Mutations in a minibinder against a MoaF-like domain-containing protein

The target was a MoaF-like domain-containing protein from Pseudomonadota, or possibly one domain of it.

Target sequence: MNEISFPAVGHAYEVDFGGGNAFRIAFNSNTEMVFTRLVEPNKGSVETVRFTHKPIRDDVFLVYWQEADKTTVVHVEDFGKGEIYTNITGPDGSFYNGFSKLTQVS

Starting minibinder sequence: QSEMERLFDRAEREAGPYMDPQMRQNFRFYRRIFQRAAARGEEPSPQMRRNALGYLAYLFREQREAERRERQQ

Computed backbone of the complex, before any changes:
Amino acid sequence: MNEISFPAVGHAYEVDFGGGNAFRIAFNSNTEMVFTRLVEPNKGSVETVRFTHKPIRDDVFLVYWQEADKTTVVHVEDFGKGEIYTNITGPDGSFYNGFSKLTQVS
Amino acid sequence: QSEMERLFDRAEREAGPYMDPQMRQNFRFYRRIFQRAAARGEEPSPQMRRNALGYLAYLFREQREAERRERQQ
């Protein structure tokens, strides 16, 4: 039996969605990741996020969470191709979409 | 007109010509959040405000960098 596992735990990645949205993402566990901003003025600031993941297929995961203000984030993280898509819905329904390479850095 | 609305208006005027499509999408994302909250008599969260201010600072820095490159040509 071949179960799909979340391959990112213990590793870190860089993403750059453009427009100033560049981050280092470290996956501490199956449910916790840490974002570090890579662009000024808040470069180096850190946010810890608790997330849910679901396997879609080999090396491809749906990853999502909701923030206290109802901001909702959904990623498709393709560790095989090294690609990530993000959907961010703001508390008012405002909508942002991004794409980036998902580059392993540790 | 609020402080944030004045900042968004300034960024549209001054940084707008230098925004690529992704910058403009993110700018509109924040601007709409603040506009809609104000229309309801509400304030976005402190975290949302910090993120928006950081983004506006980024846009102004990109404007200054683009202007510097233009002067060097």

All structures and outcomes here were predicted, not measured, so real binding may differ.

1. The predicted effect of G54F on binding was strongly negative against the starting design, the initial baseline. G54, in binder helix 3, only grazed the target's loop residues P41 and N42. With phenylalanine there, the binder could not be placed reliably, perhaps because the rigid ring did not fit beside that loop.

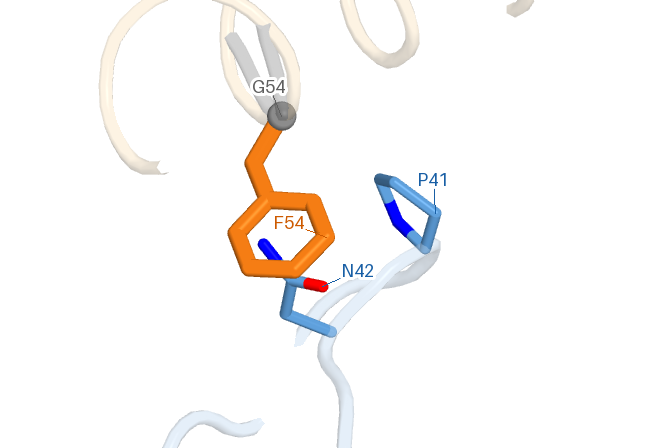
G54F overlaid on the earlier pose near target P41 and N42, with the old side chain in gray, the new one in orange and target residues in blue. In every panel, a dashed line is a polar contact in that particular model; the text counts only contacts that most of the models share.

2. The modelled outcome of I33W was a greatly destabilized complex. In the baseline, I33 in binder helix 2 rested against target D92 and S94. The variant had no dependable binding mode, and one possible reason is that the indole needed more room than this site offered.

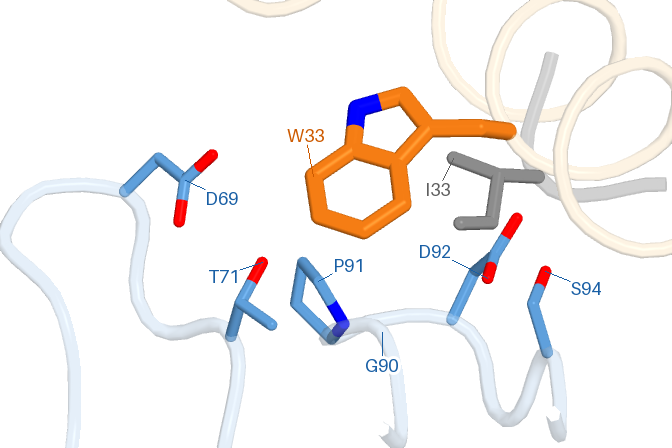
I33W with target G90, P91, D92 and S94.

3. In the I33V variant, predicted recognition of the target was far poorer than in the baseline. Valine keeps isoleucine's branching but is a carbon smaller, which may have weakened the packing against target D92 and S94. No trustworthy complex emerged to show why so small a change cost so much.

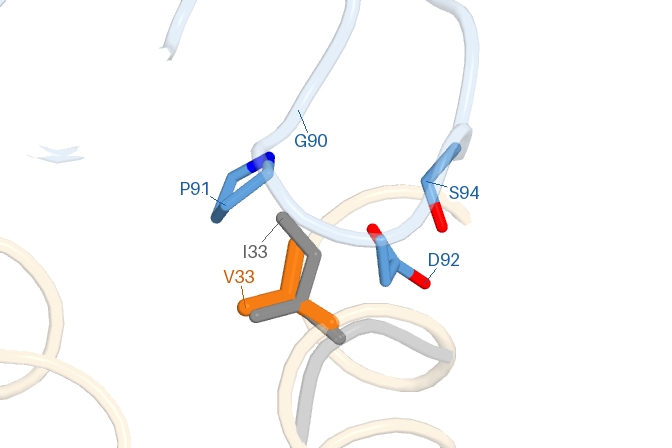
I33V superimposed on the earlier pose beside target D92 and S94.

4. F29L, applied to this binder, was predicted to yield much looser binding. The ring of F29, in binder helix 2, lay across target strand residues I88, G90, S94, F95 and Y96. Leucine is also hydrophobic, but it left the docking uncertain, suggesting that this patch needs a broad, flat side chain.

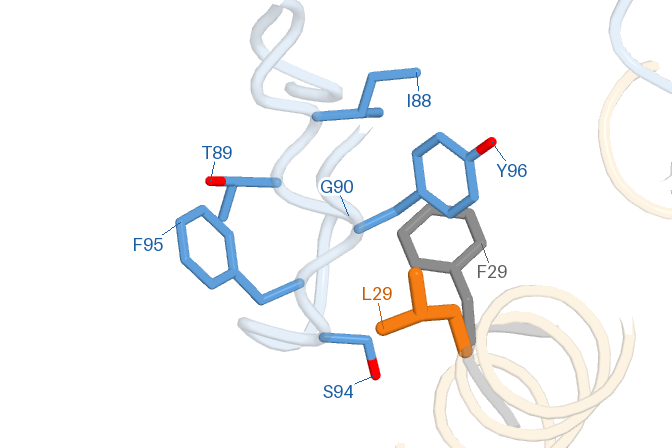
F29L laid over the earlier pose with target I88, G90, S94, F95 and Y96.

5. With R10L/M48Q, computed binding deteriorated sharply versus the baseline. Binder R10, in helix 1, had no consistent contact with the target, while M48, in helix 3, leaned on target P91. A polar amide may suit that proline poorly, but the variant had no reliable placement and neither mutation was tested alone.

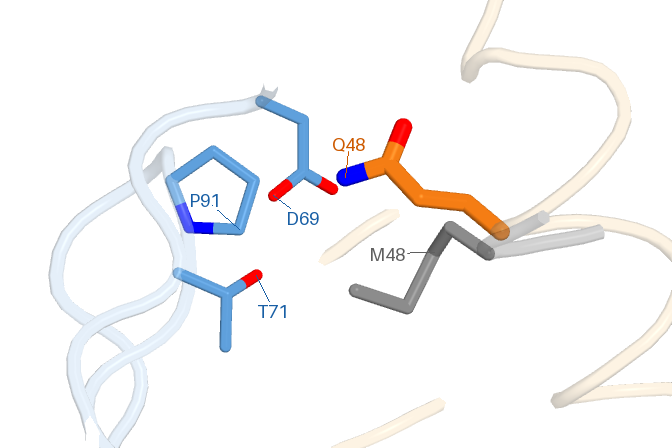
M48Q overlaid on the earlier pose near target D69, T71 and P91.

6. The expected effect of Y58T on binding was severely negative. Y58, in binder helix 3, covered target G19, G20 and V39 and hydrogen-bonded to the G20 backbone. Glycines leave the main chain exposed for a ring to lie against. Threonine was probably too short to reach it, and gave no convincing complex.

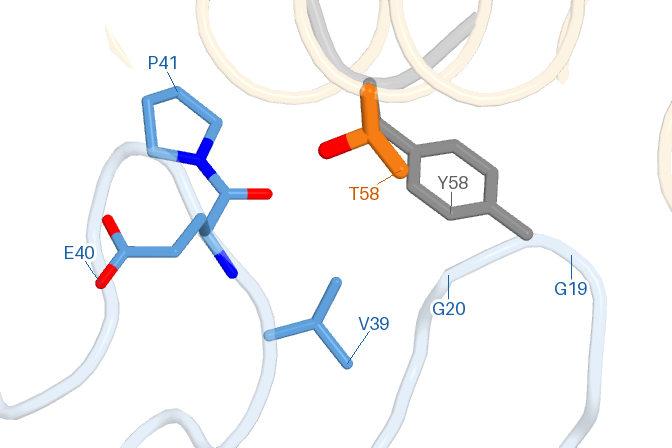
Y58T on the earlier pose beside target G19, G20 and V39.

7. The predicted outcome of N51K was a much more stable complex, and this design became the baseline. N51, in binder helix 3, had hydrogen-bonded to target R37, whereas lysine formed a salt bridge with E67 on a target strand. Its reach and positive charge likely explain the gain. Elsewhere, binder N26 gained a hydrogen bond to the target G19 backbone as binder Y55 lost its own, and binder S45 lost its hydrogen bond to target D69.

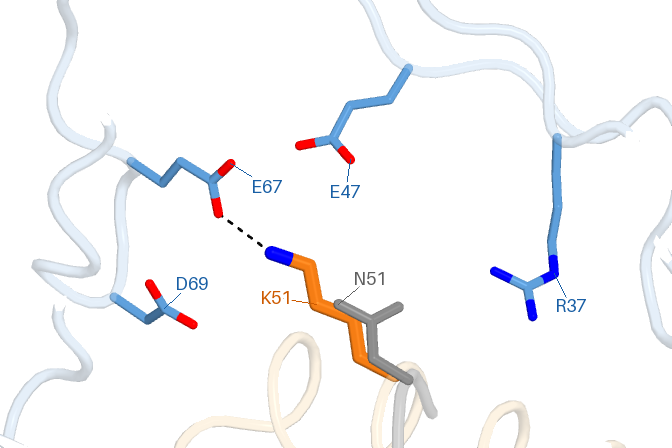
N51K with target R37, E47, E67 and D69.

8. In the Q25A variant, modelled recognition of the target was poorer than in the new baseline. Q25, in binder helix 2, sat against target Y96 and hydrogen-bonded to the backbone of target N97. Alanine kept the packing but had no amide for that bond, which probably caused the decline, even though binder S45 again bonded to target D69.

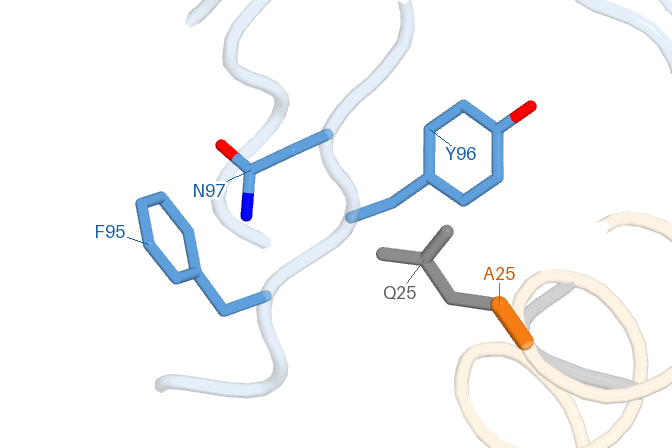
Q25A beside target F95, Y96 and N97.

9. M23Q/N26G, applied to the baseline, was predicted to yield a looser binder. In binder helix 2, Q23 still touched target G19 as methionine had. G26, however, lost asparagine's hydrogen bond to the G19 backbone and hardly reached target Y96. Added contacts from binder Q25 to target N97 and binder Y55 to target G19 did not compensate. Position 26 looked the likelier cause, especially as glycine tends to weaken helices, but the mutations were not separated.

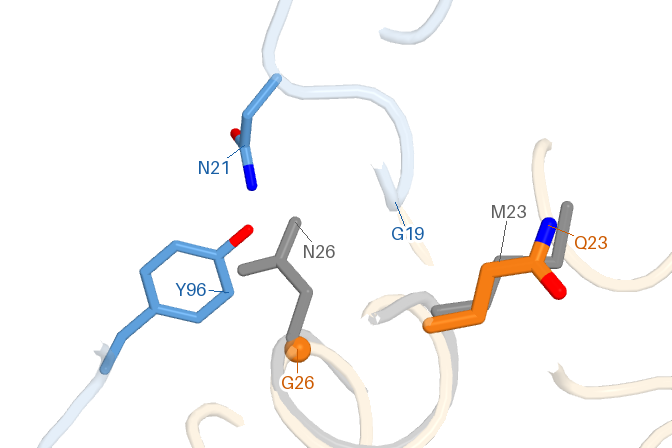
M23Q/N26G with target G19, N21 and Y96.

10. With F29S, expected binding fell far below the baseline, and the binder's position became uncertain. A small, polar serine presumably could not replace the ring's coverage of the target surface around I88, F95 and Y96.

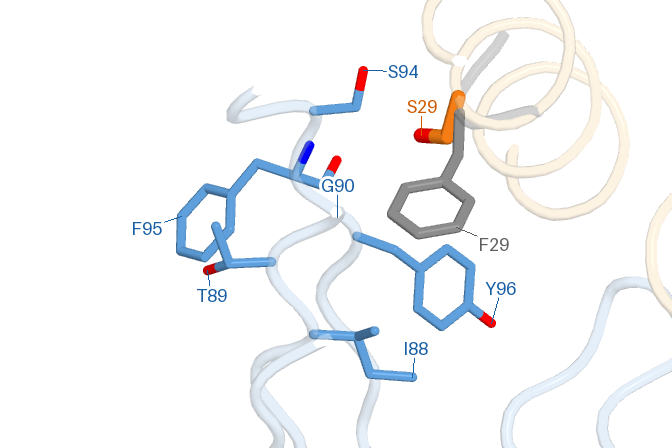
F29S superimposed on the earlier pose near target I88, F95 and Y96.

11. The computed effect of Q22D on binding was roughly neutral, so the baseline stood. Q22, in binder helix 2, had hydrogen-bonded to target Y96 and the backbones of F17 and N97, while aspartate kept only the packing against target G18. Binder K51 gained a salt bridge with target D69, and binder R36 lost a hydrogen bond to target S94. Either the changes offset each other or glutamine's bonds contributed little.

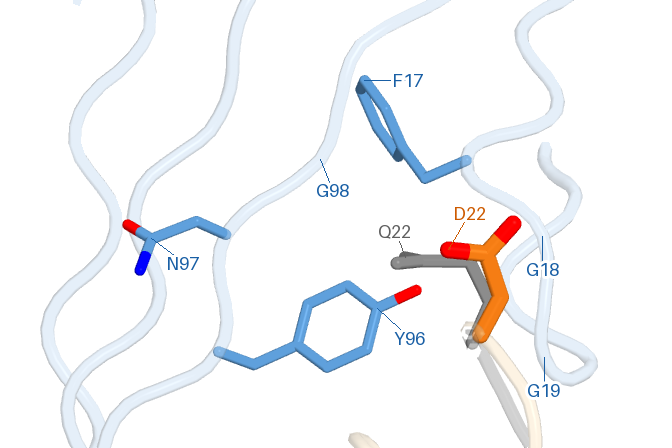
Q22D with target F17, G18, Y96 and N97.

12. The modelled outcome of Y58N was a far less stable complex than the baseline. Tyrosine had lain against target G19 and G20 and bonded to the G20 backbone. Asparagine, like threonine, can hydrogen-bond yet gave no credible docking, which suggests that the ring's reach and surface mattered.

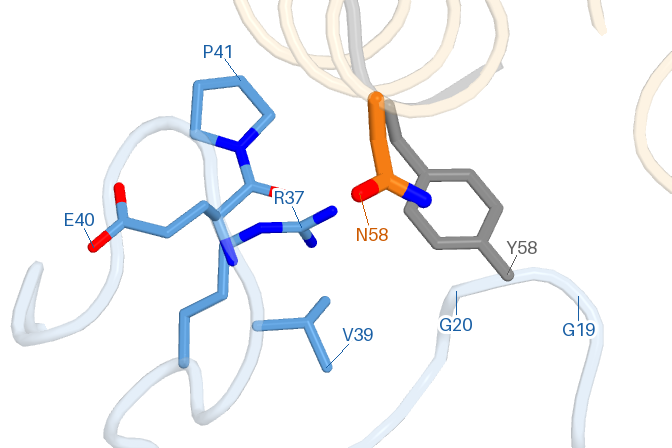
Y58N overlaid on the earlier pose beside target G19, G20 and V39.

13. In the K51A/A57K variant, predicted recognition was much poorer than in the baseline. The pair removed the lysine that bridged to target E67 and put a long, charged residue where binder A57, also in helix 3, had fitted against target P41. Losing the bridge plausibly hurt, given design 7, but without single mutants or a reliable complex the blame could not be divided.

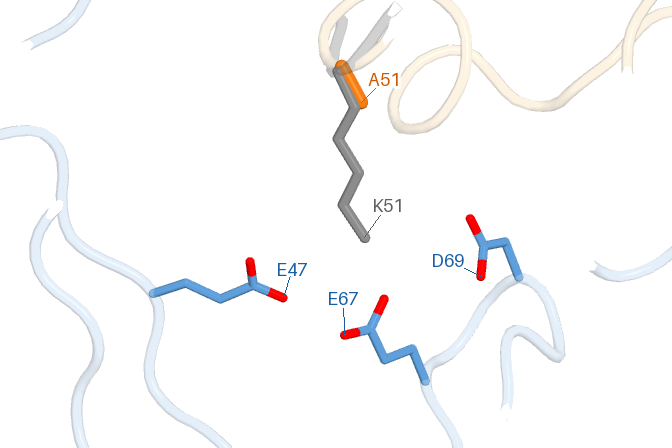
K51A laid over the earlier pose near target E47, E67 and D69.

14. Q22D/N26L, applied to the baseline, was predicted to yield a tighter binder, and both mutations were carried forward with N51K. Binder D22 again touched only target G18. L26 gave up asparagine's hydrogen bond to the target G19 backbone and nestled against target N21 as well as Y96. Binder S45 regained its contact with target D69, and binder Y55 its bond to the G19 backbone. Since Q22D alone was about neutral, leucine probably supplied the gain, perhaps through better nonpolar packing.

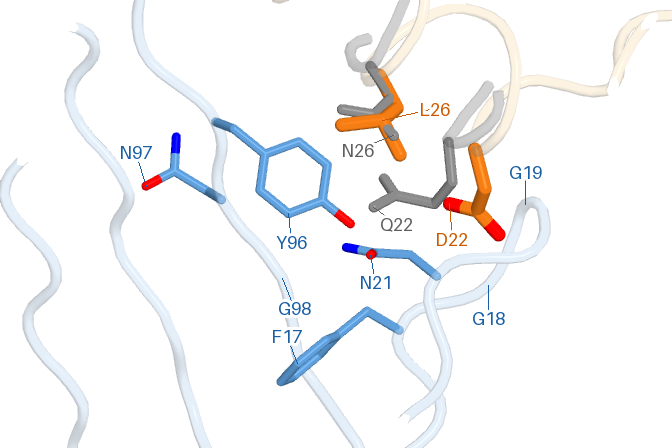
Q22D/N26L with target G18, G19, N21 and Y96.

15. With F29R, computed binding deteriorated steeply versus the updated baseline. Arginine brought a flexible, charged side chain to the largely nonpolar target patch around I88, F95 and Y96, and no clear binding mode remained. Alongside the leucine and serine results, this pointed to a need for the aromatic ring.

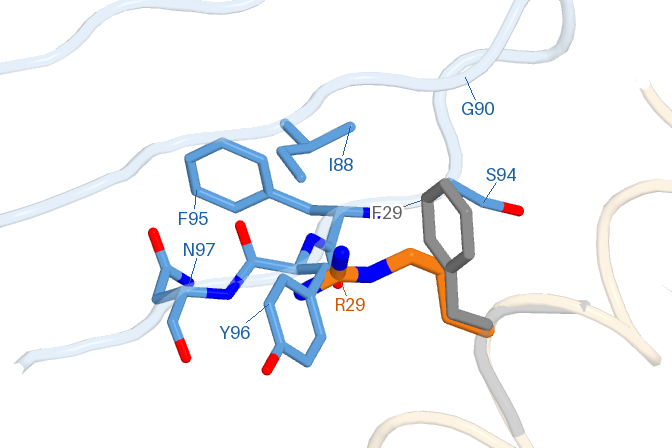
F29R on the earlier pose with target I88, S94, F95 and Y96.

16. The predicted effect of M23H/L26W on binding was strongly negative. Binder H23 kept the contact with target G19, while W26 retained target N21 and Y96, reached I88 and hydrogen-bonded to Y96. Binder K51 added a salt bridge to target D69 and binder Y55 settled against G19, but binder S45 let go of D69. These mostly added contacts did not explain the drop, and neither mutation was isolated.

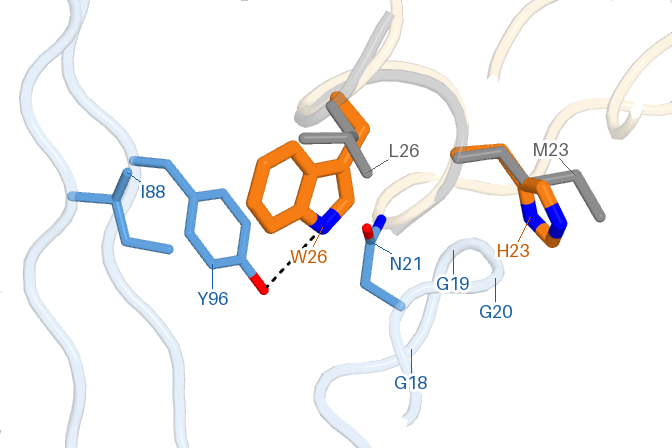
M23H/L26W beside target G19, N21, I88 and Y96.

17. The expected outcome of G54M was a more stable complex, and the mutation joined the baseline. Where glycine had only brushed target P41 and N42, methionine packed against both and against target R37. Its flexible chain may have fitted a space that phenylalanine could not, although design 1 was made on a different baseline.

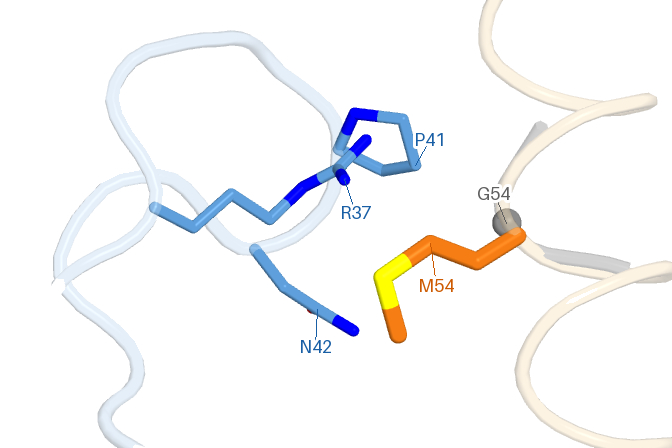
G54M with target R37, P41 and N42.

18. In the I33S variant, modelled recognition was poorer than in that baseline. Serine replaced isoleucine's packing against target S94 with a hydrogen bond. Nearby, binder R36 lost its salt bridge with target D92 and bonded to the target G93 backbone. Together with valine and tryptophan, this suggested that isoleucine's particular shape suited the site.

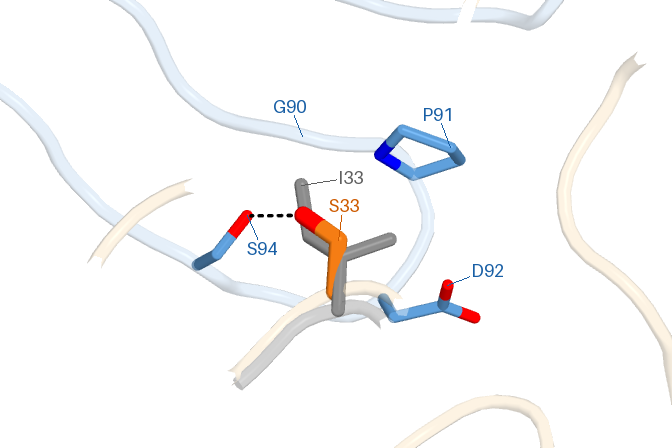
I33S near target D92 and S94.

19. D22Y, applied to the baseline, was predicted to yield a much looser binder. Aspartate had sat against target G18, and with tyrosine the complex could not be modelled reliably. As glutamine and aspartate were both tolerated, the ring may simply have been too bulky.

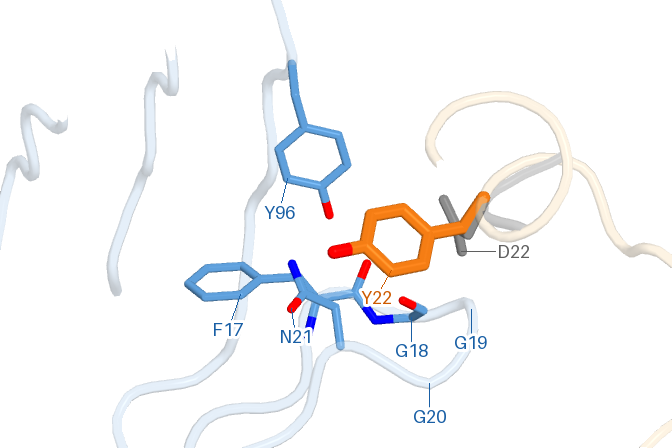
D22Y superimposed on the earlier pose near target F17, G18, G19 and Y96.

The best design overall was design 17, which carried Q22D/N26L/N51K/G54M and was predicted to bind far better than the start.

Final sequence: QSEMERLFDRAEREAGPYMDPDMRQLFRFYRRIFQRAAARGEEPSPQMRRKALMYLAYLFREQREAERRERQQ

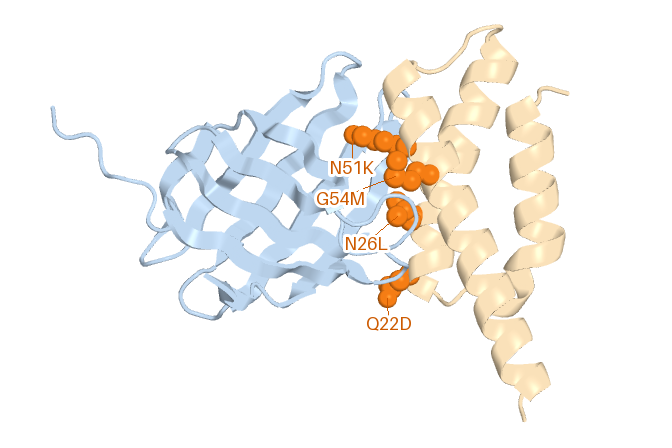
The whole final complex, with the target in pale blue, the binder in pale orange and the side chains changed by Q22D/N26L/N51K/G54M as orange spheres.

Against this target, the predictions favored a binder whose helix 2 laid an aromatic F29 over target I88, F95 and Y96, flanked by aliphatic side chains at L26 and I33. Polar support came from binder Q25, whose amide reached the target N97 backbone, and binder R36, which paired with target D92. On helix 3, they favored a positive K51 for target E67, a flexible, nonpolar M54 against target R37, P41 and N42, and the ring and hydroxyl of Y58 at the target's G19 and G20 loop.

The predictions disfavored replacing binder F29 or I33, even with similar hydrophobic residues, shortening Q25 or Y58, and placing a bulky ring at 22 or 54. Position 22 accepted either glutamine or aspartate. Glycine and tryptophan at 26 also looked worth avoiding, though each was seen only alongside another mutation.